# Designing a nanobody against ArsD

The site considered here on ArsD, the arsenical resistance operon repressor from Bacillales, poses a problem of mixed chemistry. Its loops and helices place nonpolar side chains beside amides and hydroxyls, so a binder has to cover the greasy patches without stranding polar groups away from water or another partner. All structures and outcomes below are computed predictions, and experiments might show something different.

Target sequence: MAKIRIYDPALCCPTGVCGPSVDPELTRIATALFMLEKKGADVARYNLGSEPQAFIDEKNVNQLLNDKGTEALPVVVVNDKVELTGKYPTNEQLAKWTGISVQELTKEPKKMKGIELL

Starting nanobody (VHH): QVQLQESGGGLVQPGGSLRLSCAASGFTSHIILMSWVRQAPGEGREWVSSIMYESGSEYYADSVKGRFTIARDNVKNTLYLLMDSLKSDDTAVYYCARLLRDSSGRLENYWGQGTQVTVSS

Residues are numbered sequentially along each chain, without an antibody numbering scheme. ArsD residues are marked as the target's, and all others belong to the binder, whose variable loops are CDR1, CDR2 and CDR3. Each mutant is built on the running best and compared with it. At first that is the starting nanobody, which has no reliably modelled position on the target.

## 1. S55D, E108Y

Together, S55D in CDR2 and E108Y in CDR3 are predicted to strengthen binding. The nanobody now takes up a defined position, in which Y108 grazes target I56 and D55 has no lasting partner. An aromatic ring plausibly suits the neighbourhood of an isoleucine better than a carboxylate does, but the contact is light and neither substitution is tested alone. Both enter the running best.

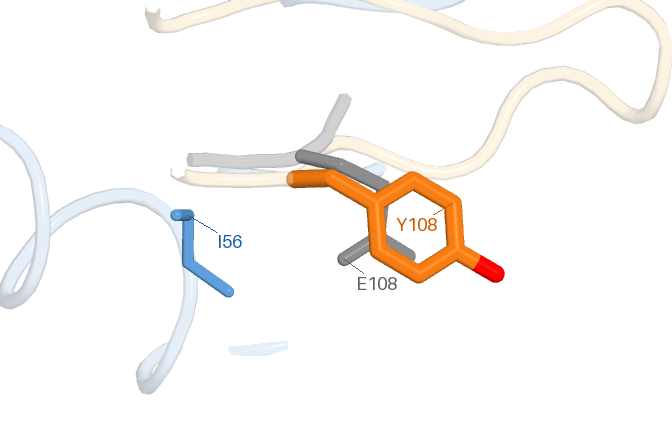
E108Y beside target I56, with the old side chain gray, the new one orange and the target blue. Dashes in these pictures mark polar contacts in a single prediction; the discussion ignores those that don't recur across predictions.

## 2. L33Y, S50K, L99A, R101K

The mutant carrying L33Y, S50K, L99A and R101K is predicted to weaken binding greatly. In the running best, L33 lies against target G49 and P52, S50 hydrogen-bonds to the backbone of target G49, L99 covers target P52 and I56, and R101 brushes target N66. The mutant cannot be placed reliably. Tyrosine and lysine may crowd the target's loop, while alanine gives up nonpolar surface.

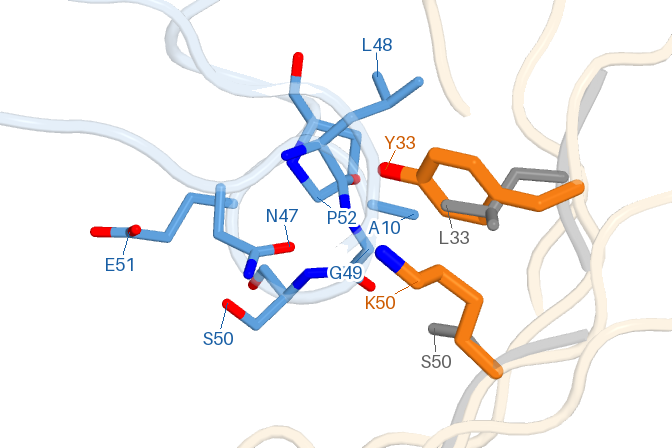
L33Y and S50K laid onto the earlier design's pose, near target L48, G49, S50 and P52.

## 3. I32N, Y59F, L99F, L107Q

Combining I32N, Y59F, L99F and L107Q is predicted to be very damaging, and no dependable complex emerges. Y59 normally rests along target A10, L11 and C12 and hydrogen-bonds to the backbone of target A10. Phenylalanine lacks its hydroxyl. Amides replace I32, which skims target T70, and L107, which sits against target N62 and L65, while position 99 grows beside target P52 and I56. Any of these changes could contribute.

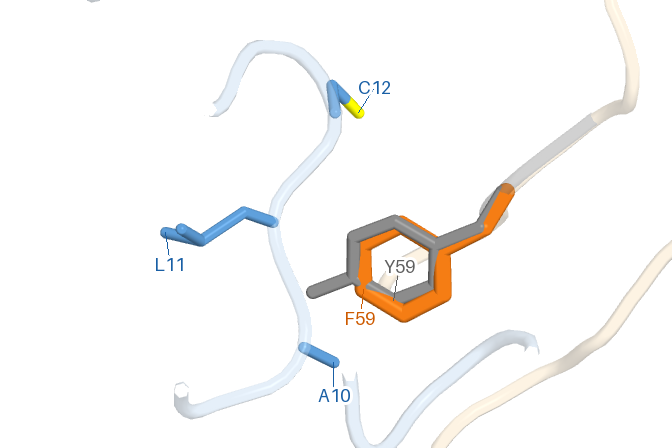
Y59F superimposed on the earlier design's pose, with target A10, L11 and C12.

## 4. I32N, E58L, Y59L, L107Q

I32N and L107Q return with E58L and Y59L in CDR2, a set predicted to diminish binding sharply. E58 has no persistent contact to lose, but Y59L removes the flat ring spanning target A10, L11 and C12. That loss, or the polar glutamine near target L65, may be why the binding orientation becomes uncertain.

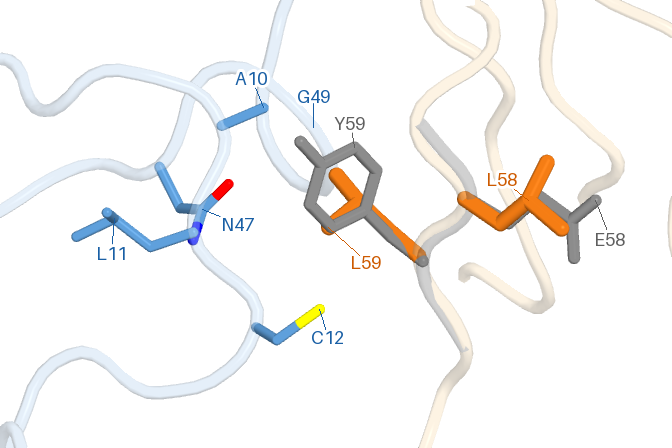
Y59L and E58L overlaid on the earlier design's pose, near target A10, L11 and C12.

## 5. N109L

The single CDR3 substitution N109L is predicted to boost binding greatly. Asparagine lies against target I56, whereas leucine settles onto target P52 and Q53. Elsewhere, L33 exchanges target G49 for target L48. Leucine probably suits the proline ring and the glutamine's methylene groups because it covers them without burying a polar amide. The running best now carries S55D, E108Y and N109L.

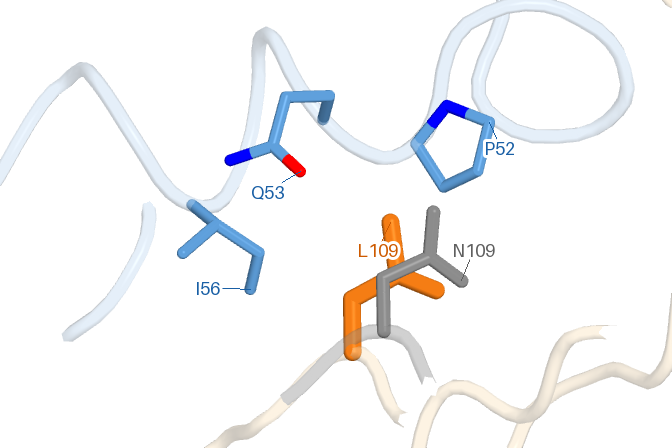
N109L with target P52, Q53 and I56.

## 6. L33W, E58Y, Y59V, R106N

Introducing L33W, E58Y, Y59V and R106N is predicted to be highly damaging, and the mutant has no trustworthy placement. Tryptophan may be too large for the space L33 fills by target L48 and P52, and valine too short to replace Y59 along target A10, L11 and C12. E58 and R106 have less to lose, only brushing target C12 and N66 respectively.

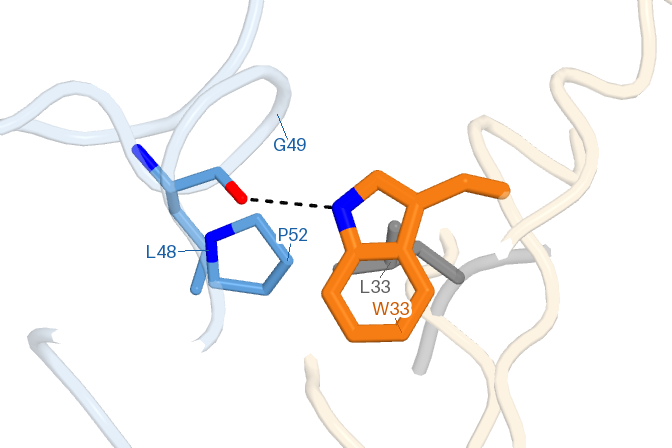
L33W with target L48, G49 and P52.

## 7. L109I

L109I alone is predicted to weaken binding severely. Leucine's fit against target P52 and Q53 gives way to a complex that cannot be modelled with confidence. The two side chains are isomers of similar hydrophobicity, so shape is the likely cause: isoleucine branches next to the backbone, which may hinder its fit or alter the CDR3 conformation. Leucine stays.

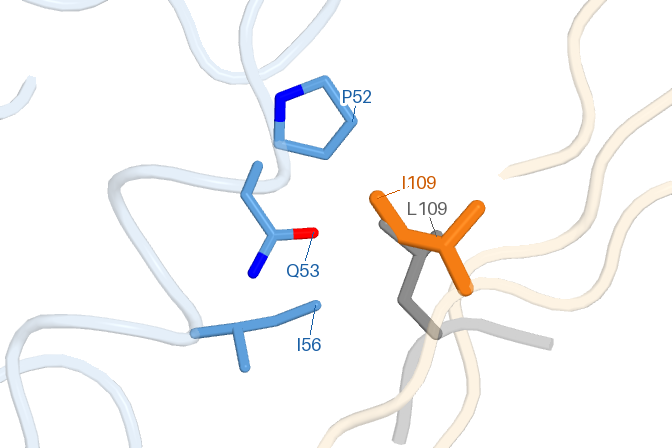
L109I beside target P52, Q53 and I56.

## 8. L33F, L99W

The aromatic pair L33F and L99W is predicted to diminish binding greatly. In the running best, L33 meets target L48 and P52, and L99 meets target I56. With the rings in place, no clear binding mode remains. Both positions stay hydrophobic, which suggests that the trouble is bulk or rigidity at one or both.

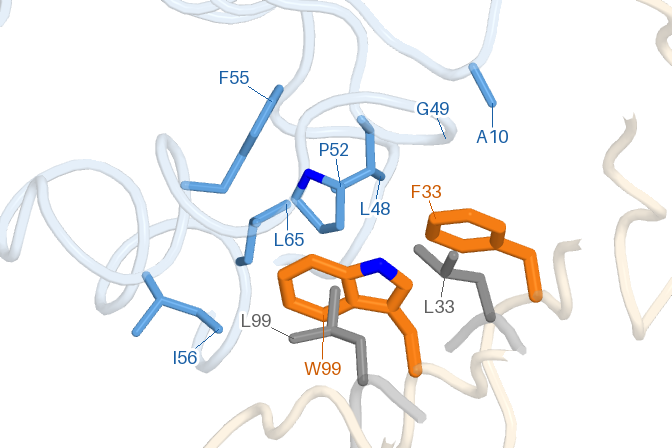
L99W and L33F among target L48, P52, F55, I56 and L65.

## 9. L99I, R101Y, L107F, L109E

Changing CDR3 with L99I, R101Y, L107F and L109E is predicted to be severely damaging and leaves the nanobody's position unresolved. The three original leucines together cover target P52, Q53, I56, L65 and N66, while R101 hydrogen-bonds to the backbone of target N66. A carboxylate at 109 could be costly to bury against proline, though its effect cannot be separated from the others.

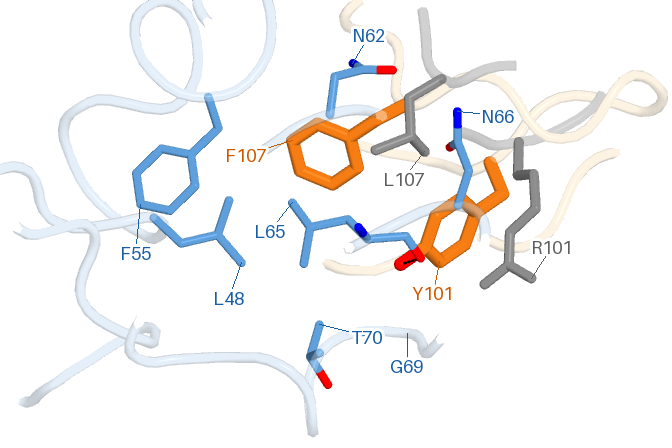
L107F and R101Y near target N62, L65, N66 and T70.

## 10. L99F

On its own, L99F is predicted to weaken binding. Phenylalanine keeps leucine's contact with target I56 and also reaches target L48 and P52, while R101 gains a hydrogen bond to the backbone of target L65. These added contacts do not explain the loss. The ring may fit only with some strain, a reminder that touching more of the target need not improve a design.

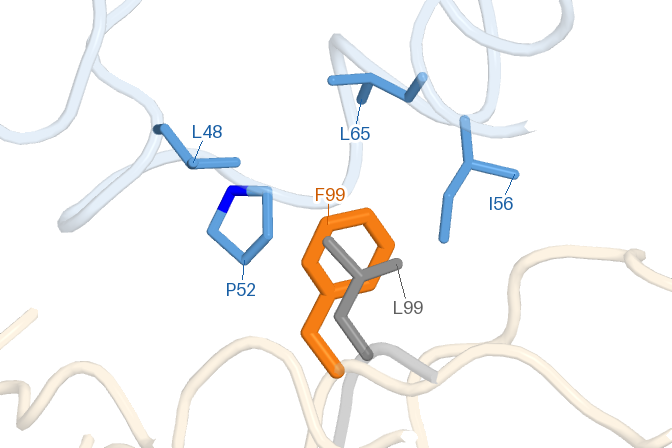
L99F with target L48, P52, I56 and L65.

## 11. E58N, R101G, R106P, L107F

As a group, E58N, R101G, R106P and L107F are predicted to diminish binding steeply. Glycine gives up the hydrogen bond from R101 to the backbone of target N66, and position 58 loses its faint contact with target C12. P106 only grazes target N62 and N66. F107 stays on target L65 and N66 and makes a backbone hydrogen bond to target N62, but leaves target I56. The missing arginine may matter, as may the effects of glycine and proline on loop shape.

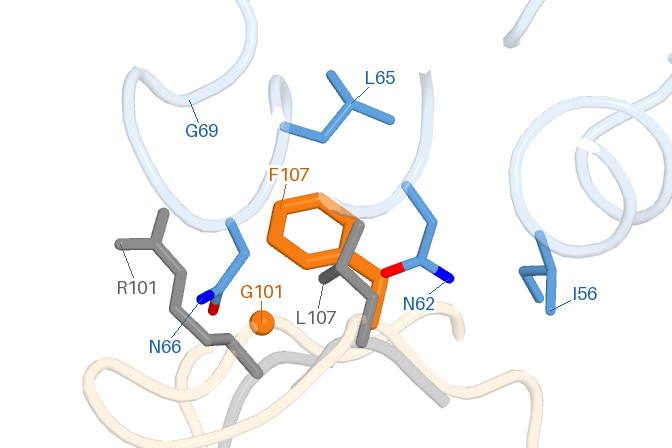
L107F and R101G with target I56, N62, L65 and N66.

## 12. D55S, S104Q, Y108R, L109N

This mutant combines D55S, S104Q, Y108R and L109N, and is predicted to be damaging. Positions 55 and 104 remain off the interface. R108 skims target I56, where Y108 currently makes no stable contact. N109 only brushes target P52, Q53 and I56, and L33 returns from target L48 to target G49. Undoing mutant 5 probably outweighs the new contacts of L99 with target P52 and of R101 with the backbone of target L65.

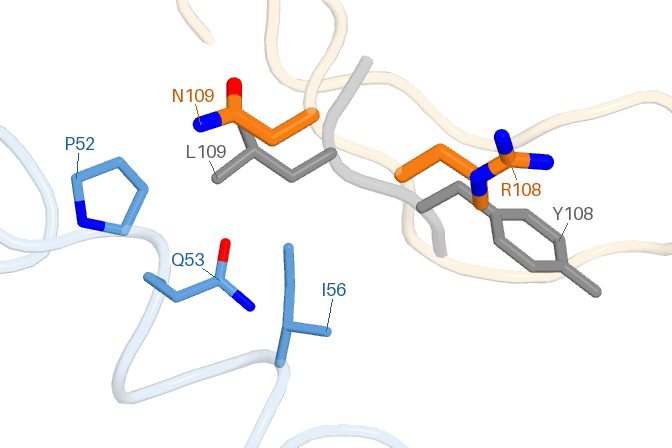
L109N and Y108R with target P52, Q53 and I56.

## 13. I32D, L33N

In CDR1, I32D with L33N is predicted to weaken binding drastically. In the running best, I32 leans on target L65, and L33 on target L48 and P52. The mutant finds no convincing orientation. A likely reason is that aspartate and asparagine must shed water to approach these nonpolar side chains, which offer no hydrogen bonds in return.

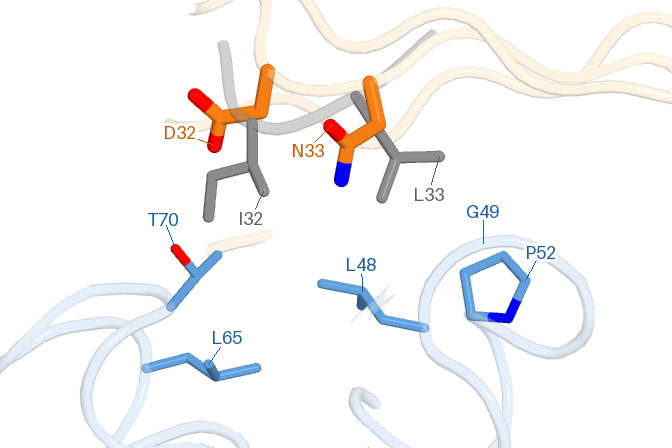
L33N and I32D near target L48, P52, L65 and T70.

## 14. I31E, E58R, L100G, S104Y

The combination of I31E, E58R, L100G and S104Y is predicted to be advantageous. None of the new residues touches the target consistently, and among the old ones only E58 brushes it, at target C12. Direct contacts therefore do not account for the gain. Removing unused hydrophobic side chains or letting CDR3 bend at a glycine might help indirectly. All four substitutions join the running best.

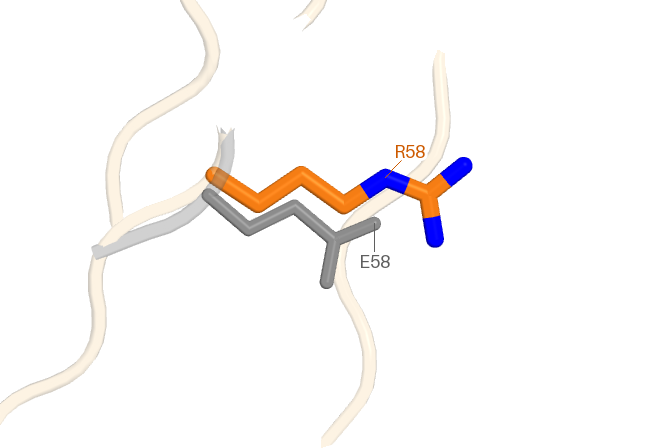
E58R, with no target residue close enough to be drawn.

## 15. M52W, Y59I, L99Y, Y108V

M52W, Y59I, L99Y and Y108V are jointly predicted to be very damaging, with no reliable bound arrangement. Beforehand, M52 rests on target A10, Y59 spans target A10, L11 and C12, and both L99 and Y108 press against target I56. Enlarging two of these residues while shrinking the other two may spoil the fit at both patches.

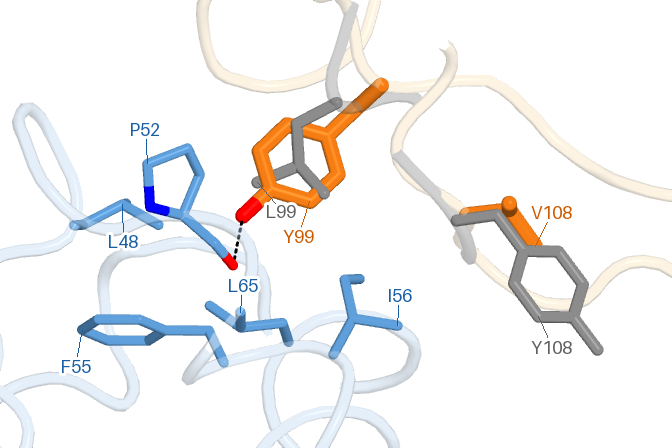
L99Y and Y108V among target L48, P52, F55, I56 and L65.

## 16. E31I, E54D, Y104Q, Y108R

Making E31I, E54D, Y104Q and Y108R is predicted to diminish binding. Positions 31 and 104 stay clear of the target, and R108 only grazes target I56, which tyrosine covers. L107 now lies against target N62, but loses its backbone hydrogen bond there and its contact with target N66. New hydrogen bonds from D54 to target T70 and from R101 to the backbone of target L65 apparently do not compensate.

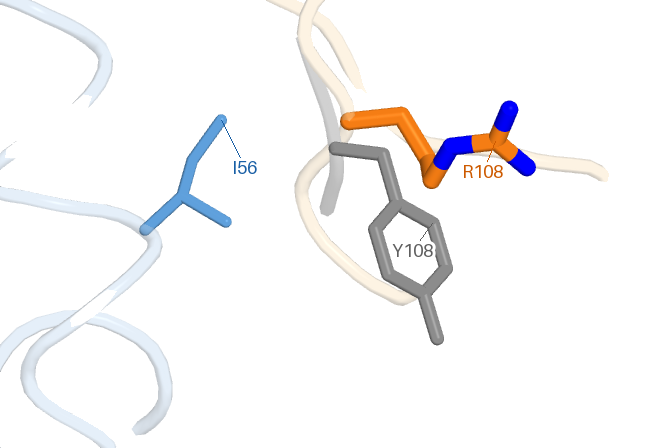
Y108R beside target I56.

## 17. G100A, R101T, Y108R, L109Y

The CDR3 substitutions G100A, R101T, Y108R and L109Y are predicted to weaken binding greatly. A100, like glycine, has no regular partner. T101 hydrogen-bonds to target N66 but lacks arginine's bond to that residue's backbone. R108 again only skims target I56, and Y109 keeps target P52 while trading target Q53 for target I56. L107 also loses its hydrogen bond to target N62 and its contact with target N66, suggesting a poorer fit along much of the loop.

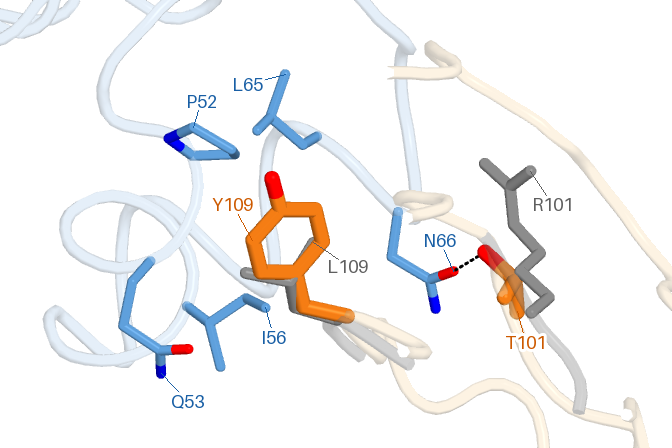
L109Y and R101T with target P52, Q53, I56, L65 and N66.

## 18. S50N, R101Y

Pairing S50N with R101Y is predicted to be strongly damaging. N50 still touches target G49 but loses serine's hydrogen bond to its backbone. Y101 lies on target L65 and N66 and bonds to both backbones, giving up the bond to the side chain of target N66. Y59 gains a bond to the backbone of target A10 and L99 reaches target L48 and P52, while L107 leaves target N66 and L109 leaves target Q53. The lost interactions may matter more than those gained, but neither substitution is isolated.

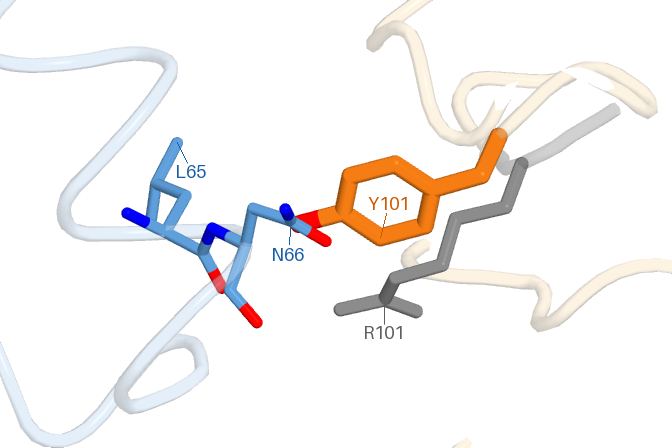
R101Y with target L65 and N66.

## The resulting design

The overall best is mutant 14, which differs from the start by I31E, S55D, E58R, L100G, S104Y, E108Y and N109L. Together these are predicted to strengthen binding greatly, and the interface is modelled with confidence.

Final sequence: QVQLQESGGGLVQPGGSLRLSCAASGFTSHEILMSWVRQAPGEGREWVSSIMYEDGSRYYADSVKGRFTIARDNVKNTLYLLMDSLKSDDTAVYYCARLGRDSYGRLYLYWGQGTQVTVSS

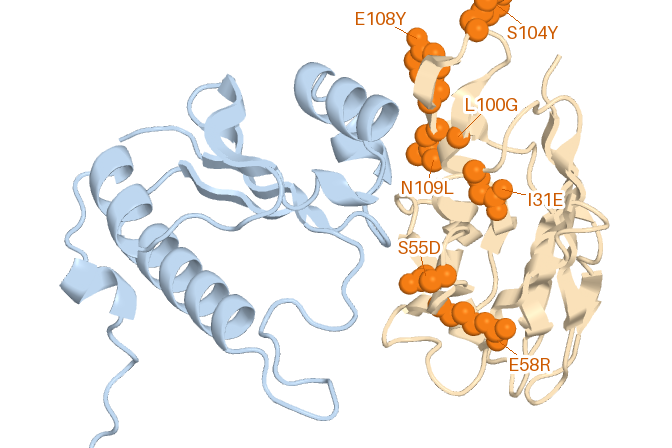
The whole final complex, with the target pale blue, the binder pale orange and side chains that differ from the start as orange spheres.

## What ArsD wants from a binder

The predictions favor a closely fitted aliphatic surface: I32 on target L65, L33 on target L48, L99 on target I56, L107 across target I56, L65 and N66, and L109 on target P52 and Q53. The evidence is clearest for leucine at 109 and 99, where single substitutions isolate the effect. Other preferences rest on combined substitutions and modelled contacts.

Around this core, the favored design keeps Y108 against target I56, M52 against target A10, and Y59 along target A10, L11 and C12. The small S50 and the framework residue W47, which is never varied, hydrogen-bond to the backbone of target G49. R101 bonds to both the backbone and side chain of target N66, while the backbones of G105 and L107 bond to target N66 and N62 respectively.

The predictions argue against aromatic bulk at 33 and 99, polar residues at 32 and 33, larger side chains at 50, and isoleucine or asparagine at 109. Every mutant that replaces Y59, R101, L107 or Y108 also fares worse, though always with other substitutions present. Overall, they favor side chains that match the shape of this surface over those that simply add contacts.